Mutating a Nanobody Against NrdH-Redoxin

The starting design is a 113-residue nanobody modelled against NrdH-redoxin from Micrococcaceae. All structures and binding outcomes here are computer predictions, not measurements.

Target sequence: MTINLYTPAEGCVQCNATIRTLDKLGVKYNKFTADPAEDVDGLLGEAIRERAAQGNLGQQFPFVQIFNEEHELTAEWCGNRPDMIATHVQAAL

Starting design: QVQLQESGGGLVQAGGSLRLSCAASGNISSLPVVGWYRQAPGKEREFVAAIFRYDNPVYADSVKGRFTISRDNAKNTVYLQMNSLKPEDTAVYYCASSSKGYWGQGTQVTVSS

Co-folded model of the target and the binder:
């Protein structure tokens, strides 16, 4: 299982809550920052906003994607979602 | 740092197709997202398409169903297949990534009616 977590550089209460939950589960995750200095032309932020809109996920960070061992997307969401973590991360352990 | 180079533009009639290429100097599989912007004369750059890791694409509404983004990790190349082209698709197309990008000359796409 692969977890990709996309966050702003700082000031994200929901990101911190999500990270705390994942850390308590002992799972590994990849963290990518949507920082203007690291995303020169805003491509990562634009791609996240567009994908979240088309999926009706909301626009709140973090943006989270869960992949199985075949690297297939099994879940994605925006914001702090303990219910989604329980269903798609904890239940898959 | 990954460097990106666009190619494959040209002149095509409406309804035609073109395939753009974005060759990378580094390992594109390490990038969380790679994608395309375009800019028409007198307009701001607009988002066209992007592909997240493990081949998860996203498209602007104006190109959805007509354009397909893909990546070939073995060739360190991202492709934009553009079908059913319209005159409003006329622009300079730029490849970009989530790492520091180089805005080169881009590749001109001109769609005649």
């Amino acid at each position: 299982m692969t977890i990709n977590l996309y966050t702003p550089a700082e000031g994200c209460v929901q990101c911190n809550a999500t990270i705390r939950t994942l850390d308590k589960l002992g799972v590994k995750y990849n963290k990518f920052t949507a920082d203007p200095a690291e995303d020169v032309d805003g491509l990562l932020g634009e791609a996240i906003r567009e994908r979240a809109a088309q999926g009706n996920l909301g626009q709140q960070f973090p943006f989270v994607q869960i992949f199985n061992e075949e690297h297939e997307l099994t879940a994605e969401w925006c914001g702090n979602r303990p219910d989604m973590i329980a269903t798609h991360v904890q239940a898959a352990l | 740092q990954v460097q990106l180079q666009e190619s494959g533009g040209g002149l095509v009639q409406a309804g035609g197709s073109l395939r753009l290429s974005c060759a990378a100097s580094g390992n594109i599989s390490s990038l969380p997202v790679v994608g395309w912007y375009r800019q028409a004369p007198g307009k701001e750059r607009e988002f066209v398409a992007a592909i997240f890791r493990y081949d998860n694409p996203v498209y602007a509404d104006s190109v959805k169903g007509r354009f397909t983004i893909s990546r070939d990790n073995a060739k360190n190349t991202v492709y934009l297949q553009m079908n059913s082209l319209k005159p409003e698709d006329t622009a300079v197309y730029y490849c970009a990534s989530s790492s520091k990008g180089y805005w080169g000359q881009g590749t001109q796409v001109t769609v005649s009616s």

Numbering is sequential along each chain and follows no antibody scheme. The binder's CDR2 spans the target's strands and a helix, with Phe52 between them and Tyr54 out on the strands. Binder Val33 in CDR1, along with framework residues Tyr37 and Phe47, gathers around target Leu43. Binder Asp61 sits near target Glu50, which shares its negative charge. Each variant is built on the current lead, initially this design, and compared with it.

1. This variant mutates binder Tyr54 to Arg and Ser98 to Asn. Tyr54 rests against target Thr2, Phe67 and His71, and Ser98, in CDR3, against target Leu44. The binder carrying both is predicted to underperform the current lead. Arg54 keeps only His71, and Asn98 merely grazes Leu44. Lost aromatic packing is a plausible cause, though either mutation could contribute.

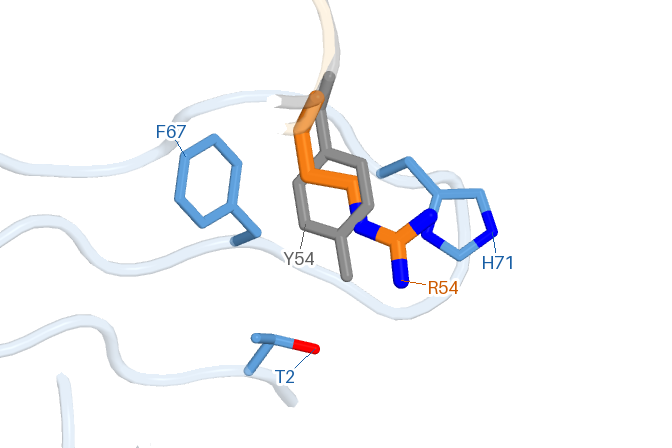
Binder Tyr54 to Arg, with the old side chain gray, the new one orange, and target Thr2, Phe67 and His71 blue. In every panel, a dashed line is a polar contact in that particular model; the text goes by what most predictions agree on, which may be fewer bonds.

2. Binder Tyr54 to Arg now comes with Ser98 to Val, starting from the same contacts. The predicted interaction suffers greatly, and the lead stays. No reliable pose emerges, so contacts cannot explain the result. Only position 98 differs from the previous variant, suggesting that branched, nonpolar valine is less welcome there than asparagine, at least alongside Arg54.

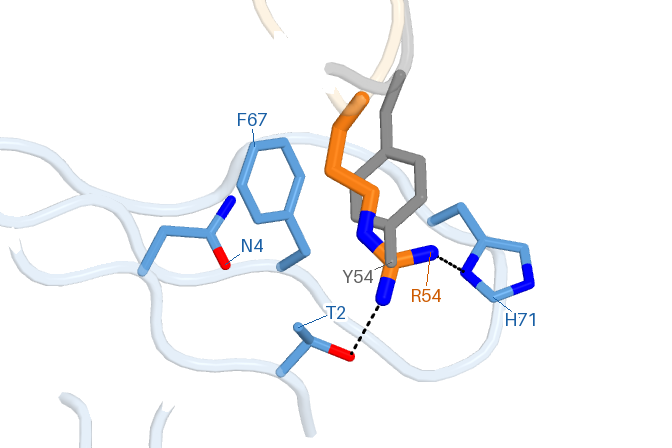
Binder Tyr54 to Arg beside target Thr2, Asn4, Phe67 and His71.

3. The binder mutations are Val34 to Met in CDR1 and Asn56 to Leu in CDR2. Val34 hardly reaches target Leu43, while Asn56 skims target Arg51, Phe67 and Leu73. The pair is predicted to stabilize the complex, and this variant becomes the current lead. Met34 stays peripheral, but Leu56 settles against all three neighbours, and binder Asp61 no longer lies close to target Glu50. Covering a largely nonpolar patch probably helps, although the two mutations are not separated here.

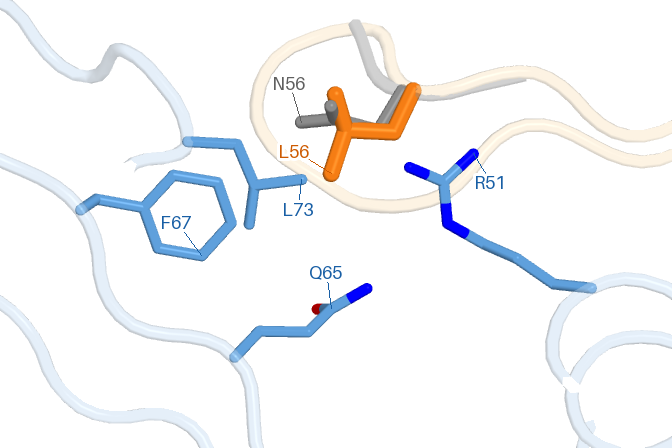
Binder Asn56 to Leu among target Arg51, Gln65, Phe67 and Leu73.

4. Next come binder Tyr54 to Asp and Leu56 to Asn. The tyrosine covers target Thr2, Phe67 and His71, and the leucine covers Arg51, Phe67 and Leu73. This variant is expected to bind far less readily and is dropped. Asp54 still meets Phe67 and hydrogen bonds to target Asn4, Asn56 hydrogen bonds to Arg51, and binder Asp61 again nears target Glu50. The new bonds apparently cannot repay the lost packing, perhaps because polar groups must shed water to form them.

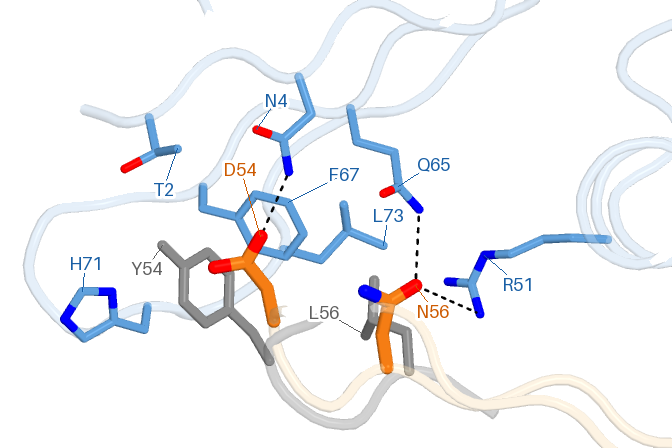
Binder Leu56 to Asn and Tyr54 to Asp near target Asn4, Arg51, Phe67 and Leu73.

5. This variant takes binder Phe52 to Pro and Arg53 to Gln. Phe52 nestles among target Tyr6, Ala47, Ile48, Arg51 and Phe63, whereas Arg53 only brushes target Asn30, Phe32 and Phe67. In predicted binding, this is a large step backward from the current lead. The binder cannot be placed with confidence. Proline removes the aromatic ring and constrains the backbone, either of which could upset CDR2, but the glutamine's share is unknown.

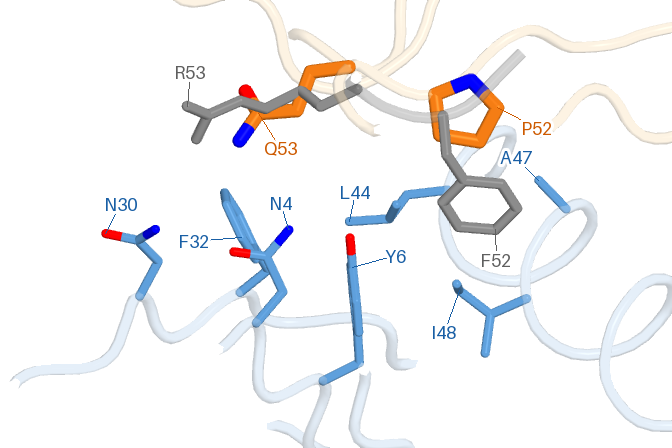
Binder Phe52 to Pro and Arg53 to Gln near target Tyr6, Phe32, Ala47 and Ile48.

6. Binder Phe52 to Gln is paired with Ser97 to Tyr in CDR3. Phe52 fills the pocket just described, and Ser97 lies at the fringe of target Asp41 and Leu43. The pair badly hurts computed binding and is not kept. Gln52 hydrogen bonds to target Tyr6 and Gln65 but loses the ring's packing. Tyr97 remains marginal, and binder Trp103 loses its hydrogen bond to Asp41. The mostly hydrophobic pocket seems poorly served by an amide.

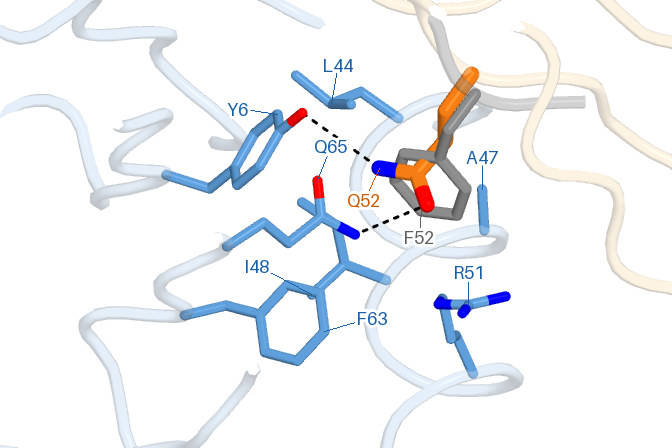
Binder Phe52 to Gln among target Tyr6, Ile48, Arg51, Phe63 and Gln65.

7. Here the binder receives Leu56 to Arg and Ser98 to Asp. Leu56 lies against target Arg51, Phe67 and Leu73, while in this lead Ser98 only skirts target Glu38, Asp39, Leu43 and Leu44. The variant is predicted to fall far short of the current lead. There is no dependable pose to inspect, but repulsion is a reasonable guess, since each new charge would sit near a like charge on the target.

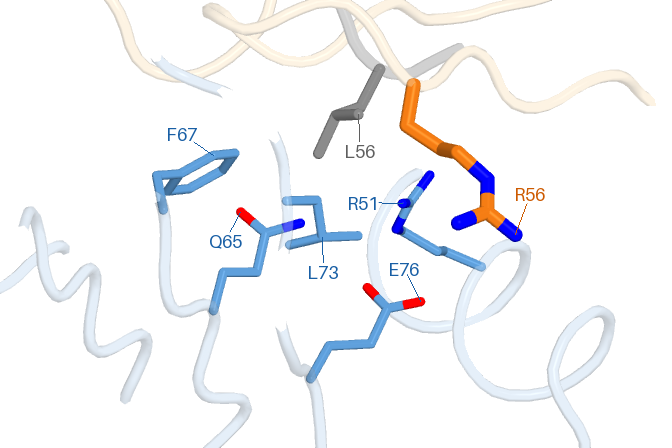
Binder Leu56 to Arg beside target Arg51, Phe67, Leu73 and Glu76.

8. The binder mutations are Arg53 to Leu and, in CDR3, Lys100 to Arg. Arg53 lightly contacts target Asn30, Phe32 and Phe67; Lys100 hydrogen bonds to the backbone of target Ala37 and leans on Glu38. The modelled interaction benefits, making this the current lead. Leu53 packs against Phe32, Arg100 finds no steady partner, and binder Leu56 gives up target Arg51. Leucine against an aromatic ring is an appealing explanation, though neither mutation is tested alone.

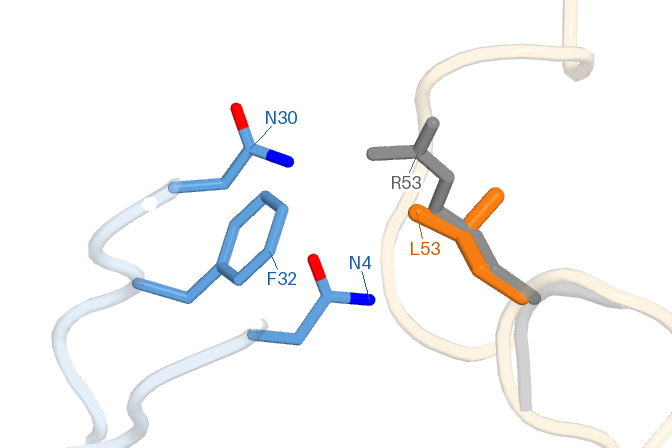
Binder Arg53 to Leu beside target Asn4, Asn30 and Phe32.

9. This variant combines binder Ser30 to Met in CDR1 with Gly101 to Arg in CDR3. The old residues scarcely reach target Phe32 and Asp41, respectively. The predicted stability of the complex is about unchanged, so the lead stays. Both new side chains remain peripheral, which may explain the tolerance. Elsewhere, binder Leu56 regains target Arg51, binder Asp61 nears target Glu50, and binder Lys64 loses a hydrogen bond to target Gln54.

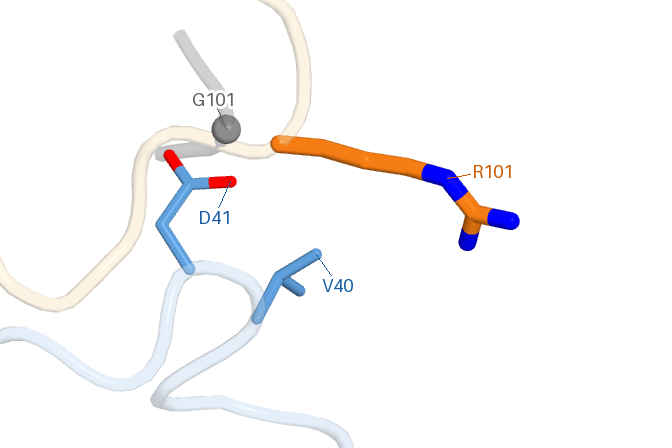
Binder Gly101 to Arg near target Val40 and Asp41.

10. Binder Gly35 to Pro, in CDR1, accompanies Gly101 to Gln. The glycines make only glancing contact with target Leu43 and Asp41, respectively. The binder is now predicted to bind less readily, and both mutations are discarded. Neither new residue gains much contact. Binder Val33 loses target Leu43 and Ala47, and binder Val58 also loses Ala47, despite some added packing elsewhere. Replacing flexible glycines may change how the binder sits on the helix.

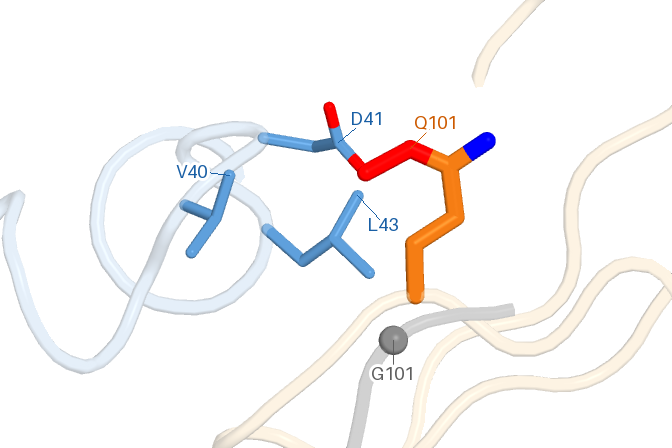
Binder Gly101 to Gln near target Val40, Asp41 and Leu43.

11. Next are binder Ser30 to Thr and, in CDR2, Tyr59 to Met. Ser30 grazes target Phe32, and Tyr59 hydrogen bonds through its backbone to target Gln54. For predicted binding, this is neither a gain nor a loss, and the lead stands. Both contacts persist, which makes sense because a backbone bond need not depend on the side chain.

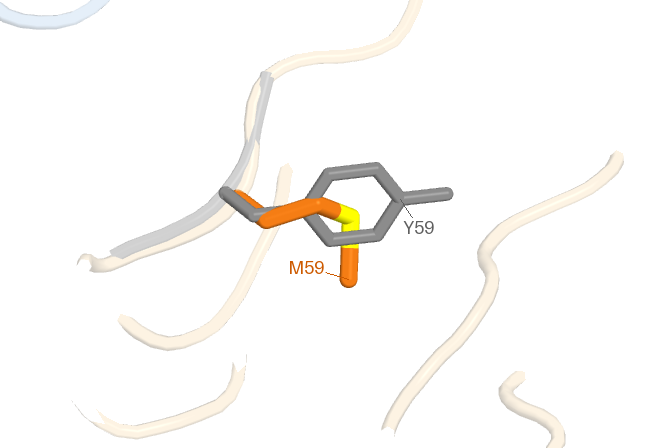
Binder Tyr59 to Met, with no target residue close enough to be drawn.

12. This variant mutates binder Leu53 to Ile and Pro57 to Arg, both in CDR2. Leu53 rests on target Phe32, and the Pro57 backbone hydrogen bonds to target Arg51. The pair hurts modelled binding and is set aside. Arg57 keeps the backbone bond, but Ile53 loses Phe32, and binder Pro32 comes away from target Tyr6. Isoleucine's earlier branch point may fit poorly, or the loop may miss proline's rigidity.

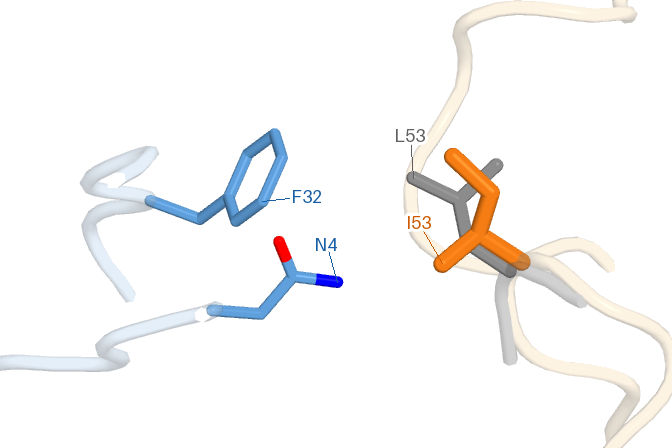
Binder Leu53 to Ile beside target Asn4 and Phe32.

13. Binder Val58 to Tyr, in CDR2, comes with Ser98 to Thr. Val58 sits against Ala47, Glu50 and Arg51 on the target helix, while Ser98 skims target Leu44 and nearby residues. This binder is predicted to underperform the current lead by a wide margin. Tyr58 hydrogen bonds to Glu50 and reaches target Gln54 but leaves Ala47. Thr98 packs against Leu44, and binder Lys64 loses its bond to Gln54. Tyrosine may be too bulky here, although threonine could also be responsible, being branched like the valine tried at 98.

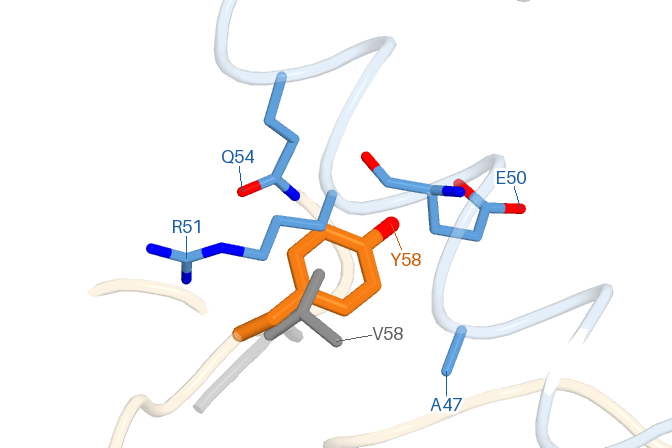
Binder Val58 to Tyr beside target Ala47, Glu50, Arg51 and Gln54.

14. The binder mutations are Tyr54 to Thr and Leu56 to Asp. Both old residues contact target Phe67, with Tyr54 also on Thr2 and His71 and Leu56 on Leu73. The computed interaction suffers severely, leaving the lead in place. Thr54 retains only Phe67, and Asp56 meets only target Arg51. Stripping cover from the strands probably costs more than an acid beside that arginine returns.

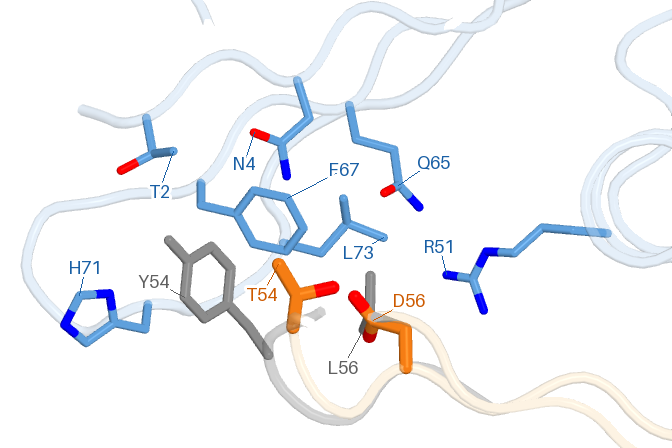
Binder Leu56 to Asp and Tyr54 to Thr near target Thr2, Arg51, Phe67, His71 and Leu73.

15. Binder Leu56 to Lys is joined by Ser99 to Arg in CDR3. Leu56 covers target Phe67 and Leu73, and Ser99 just reaches target Glu38. The predicted outcome is a strongly destabilized complex, so neither is kept. The new residues make the same contacts as the old, which leaves the drop unexplained. One possibility is the cost of holding lysine's charge against a nonpolar patch near target Arg51.

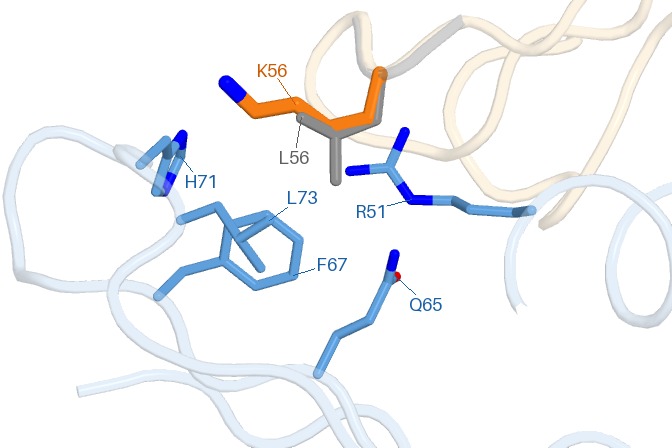
Binder Leu56 to Lys among target Arg51, Phe67, His71 and Leu73.

16. This variant takes binder Leu53 to Ser and Leu56 to Asn. Leu53 contacts target Phe32, and Leu56 contacts target Phe67 and Leu73. The binder is expected to bind about as before, and the lead is retained. Ser53 hydrogen bonds to target Asn4, and Asn56 keeps Leu73. Binder Tyr37 gains hydrogen bonds to the backbone of target Gly42 and Leu43. These bonds may offset the lost packing, so neither leucine appears indispensable.

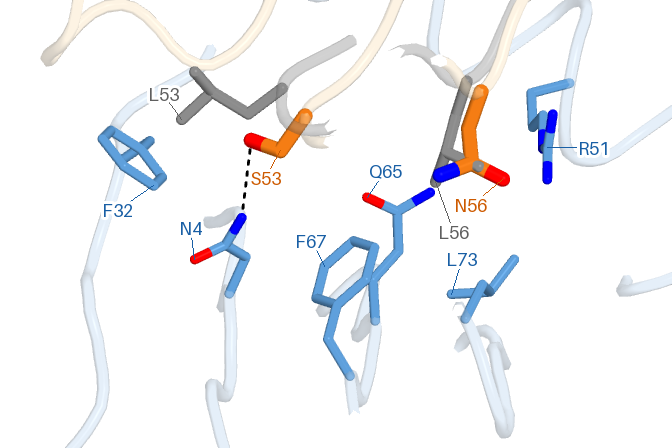
Binder Leu56 to Asn and Leu53 to Ser near target Asn4, Phe32, Phe67 and Leu73.

The best design overall is variant 8, which carries Val34 to Met, Arg53 to Leu, Asn56 to Leu and Lys100 to Arg. It is predicted to bind far better than the starting design, with a confidently modelled interface.

Final design: QVQLQESGGGLVQAGGSLRLSCAASGNISSLPVMGWYRQAPGKEREFVAAIFLYDLPVYADSVKGRFTISRDNAKNTVYLQMNSLKPEDTAVYYCASSSRGYWGQGTQVTVSS

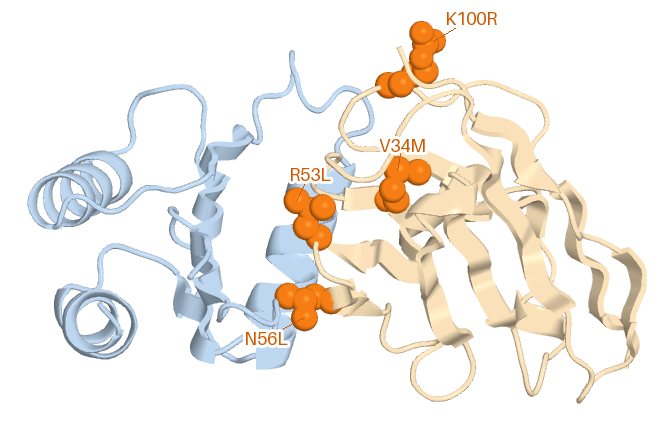
The whole final complex, with the target pale blue, the binder pale orange and side chains that differ from the start as orange spheres.

Against this target, the predictions favor a largely hydrophobic CDR2, although paired mutations make each positional preference an inference. They favor aromatic rings at binder 52, between target Tyr6, Phe63 and the helix, and at binder 54, over target Thr2, Phe67 and His71. Leucine suits binder 53, against target Phe32, and binder 56, against target Phe67 and Leu73, though serine and asparagine together do about as well. Along the target helix, the favored arrangement keeps the binder's compact Val33 and Val58, its aromatic Tyr37 and Phe47, and backbone hydrogen bonds from positions 57 and 59.

Binder positions 30 and 59 tolerate the replacements tried. The predictions disfavor variants that remove the ring at 52 or 54, put either charge at 56, add bulk at 58, introduce proline at 35 or replace Ser98. New hydrogen bonds do not make up for losing either aromatic anchor.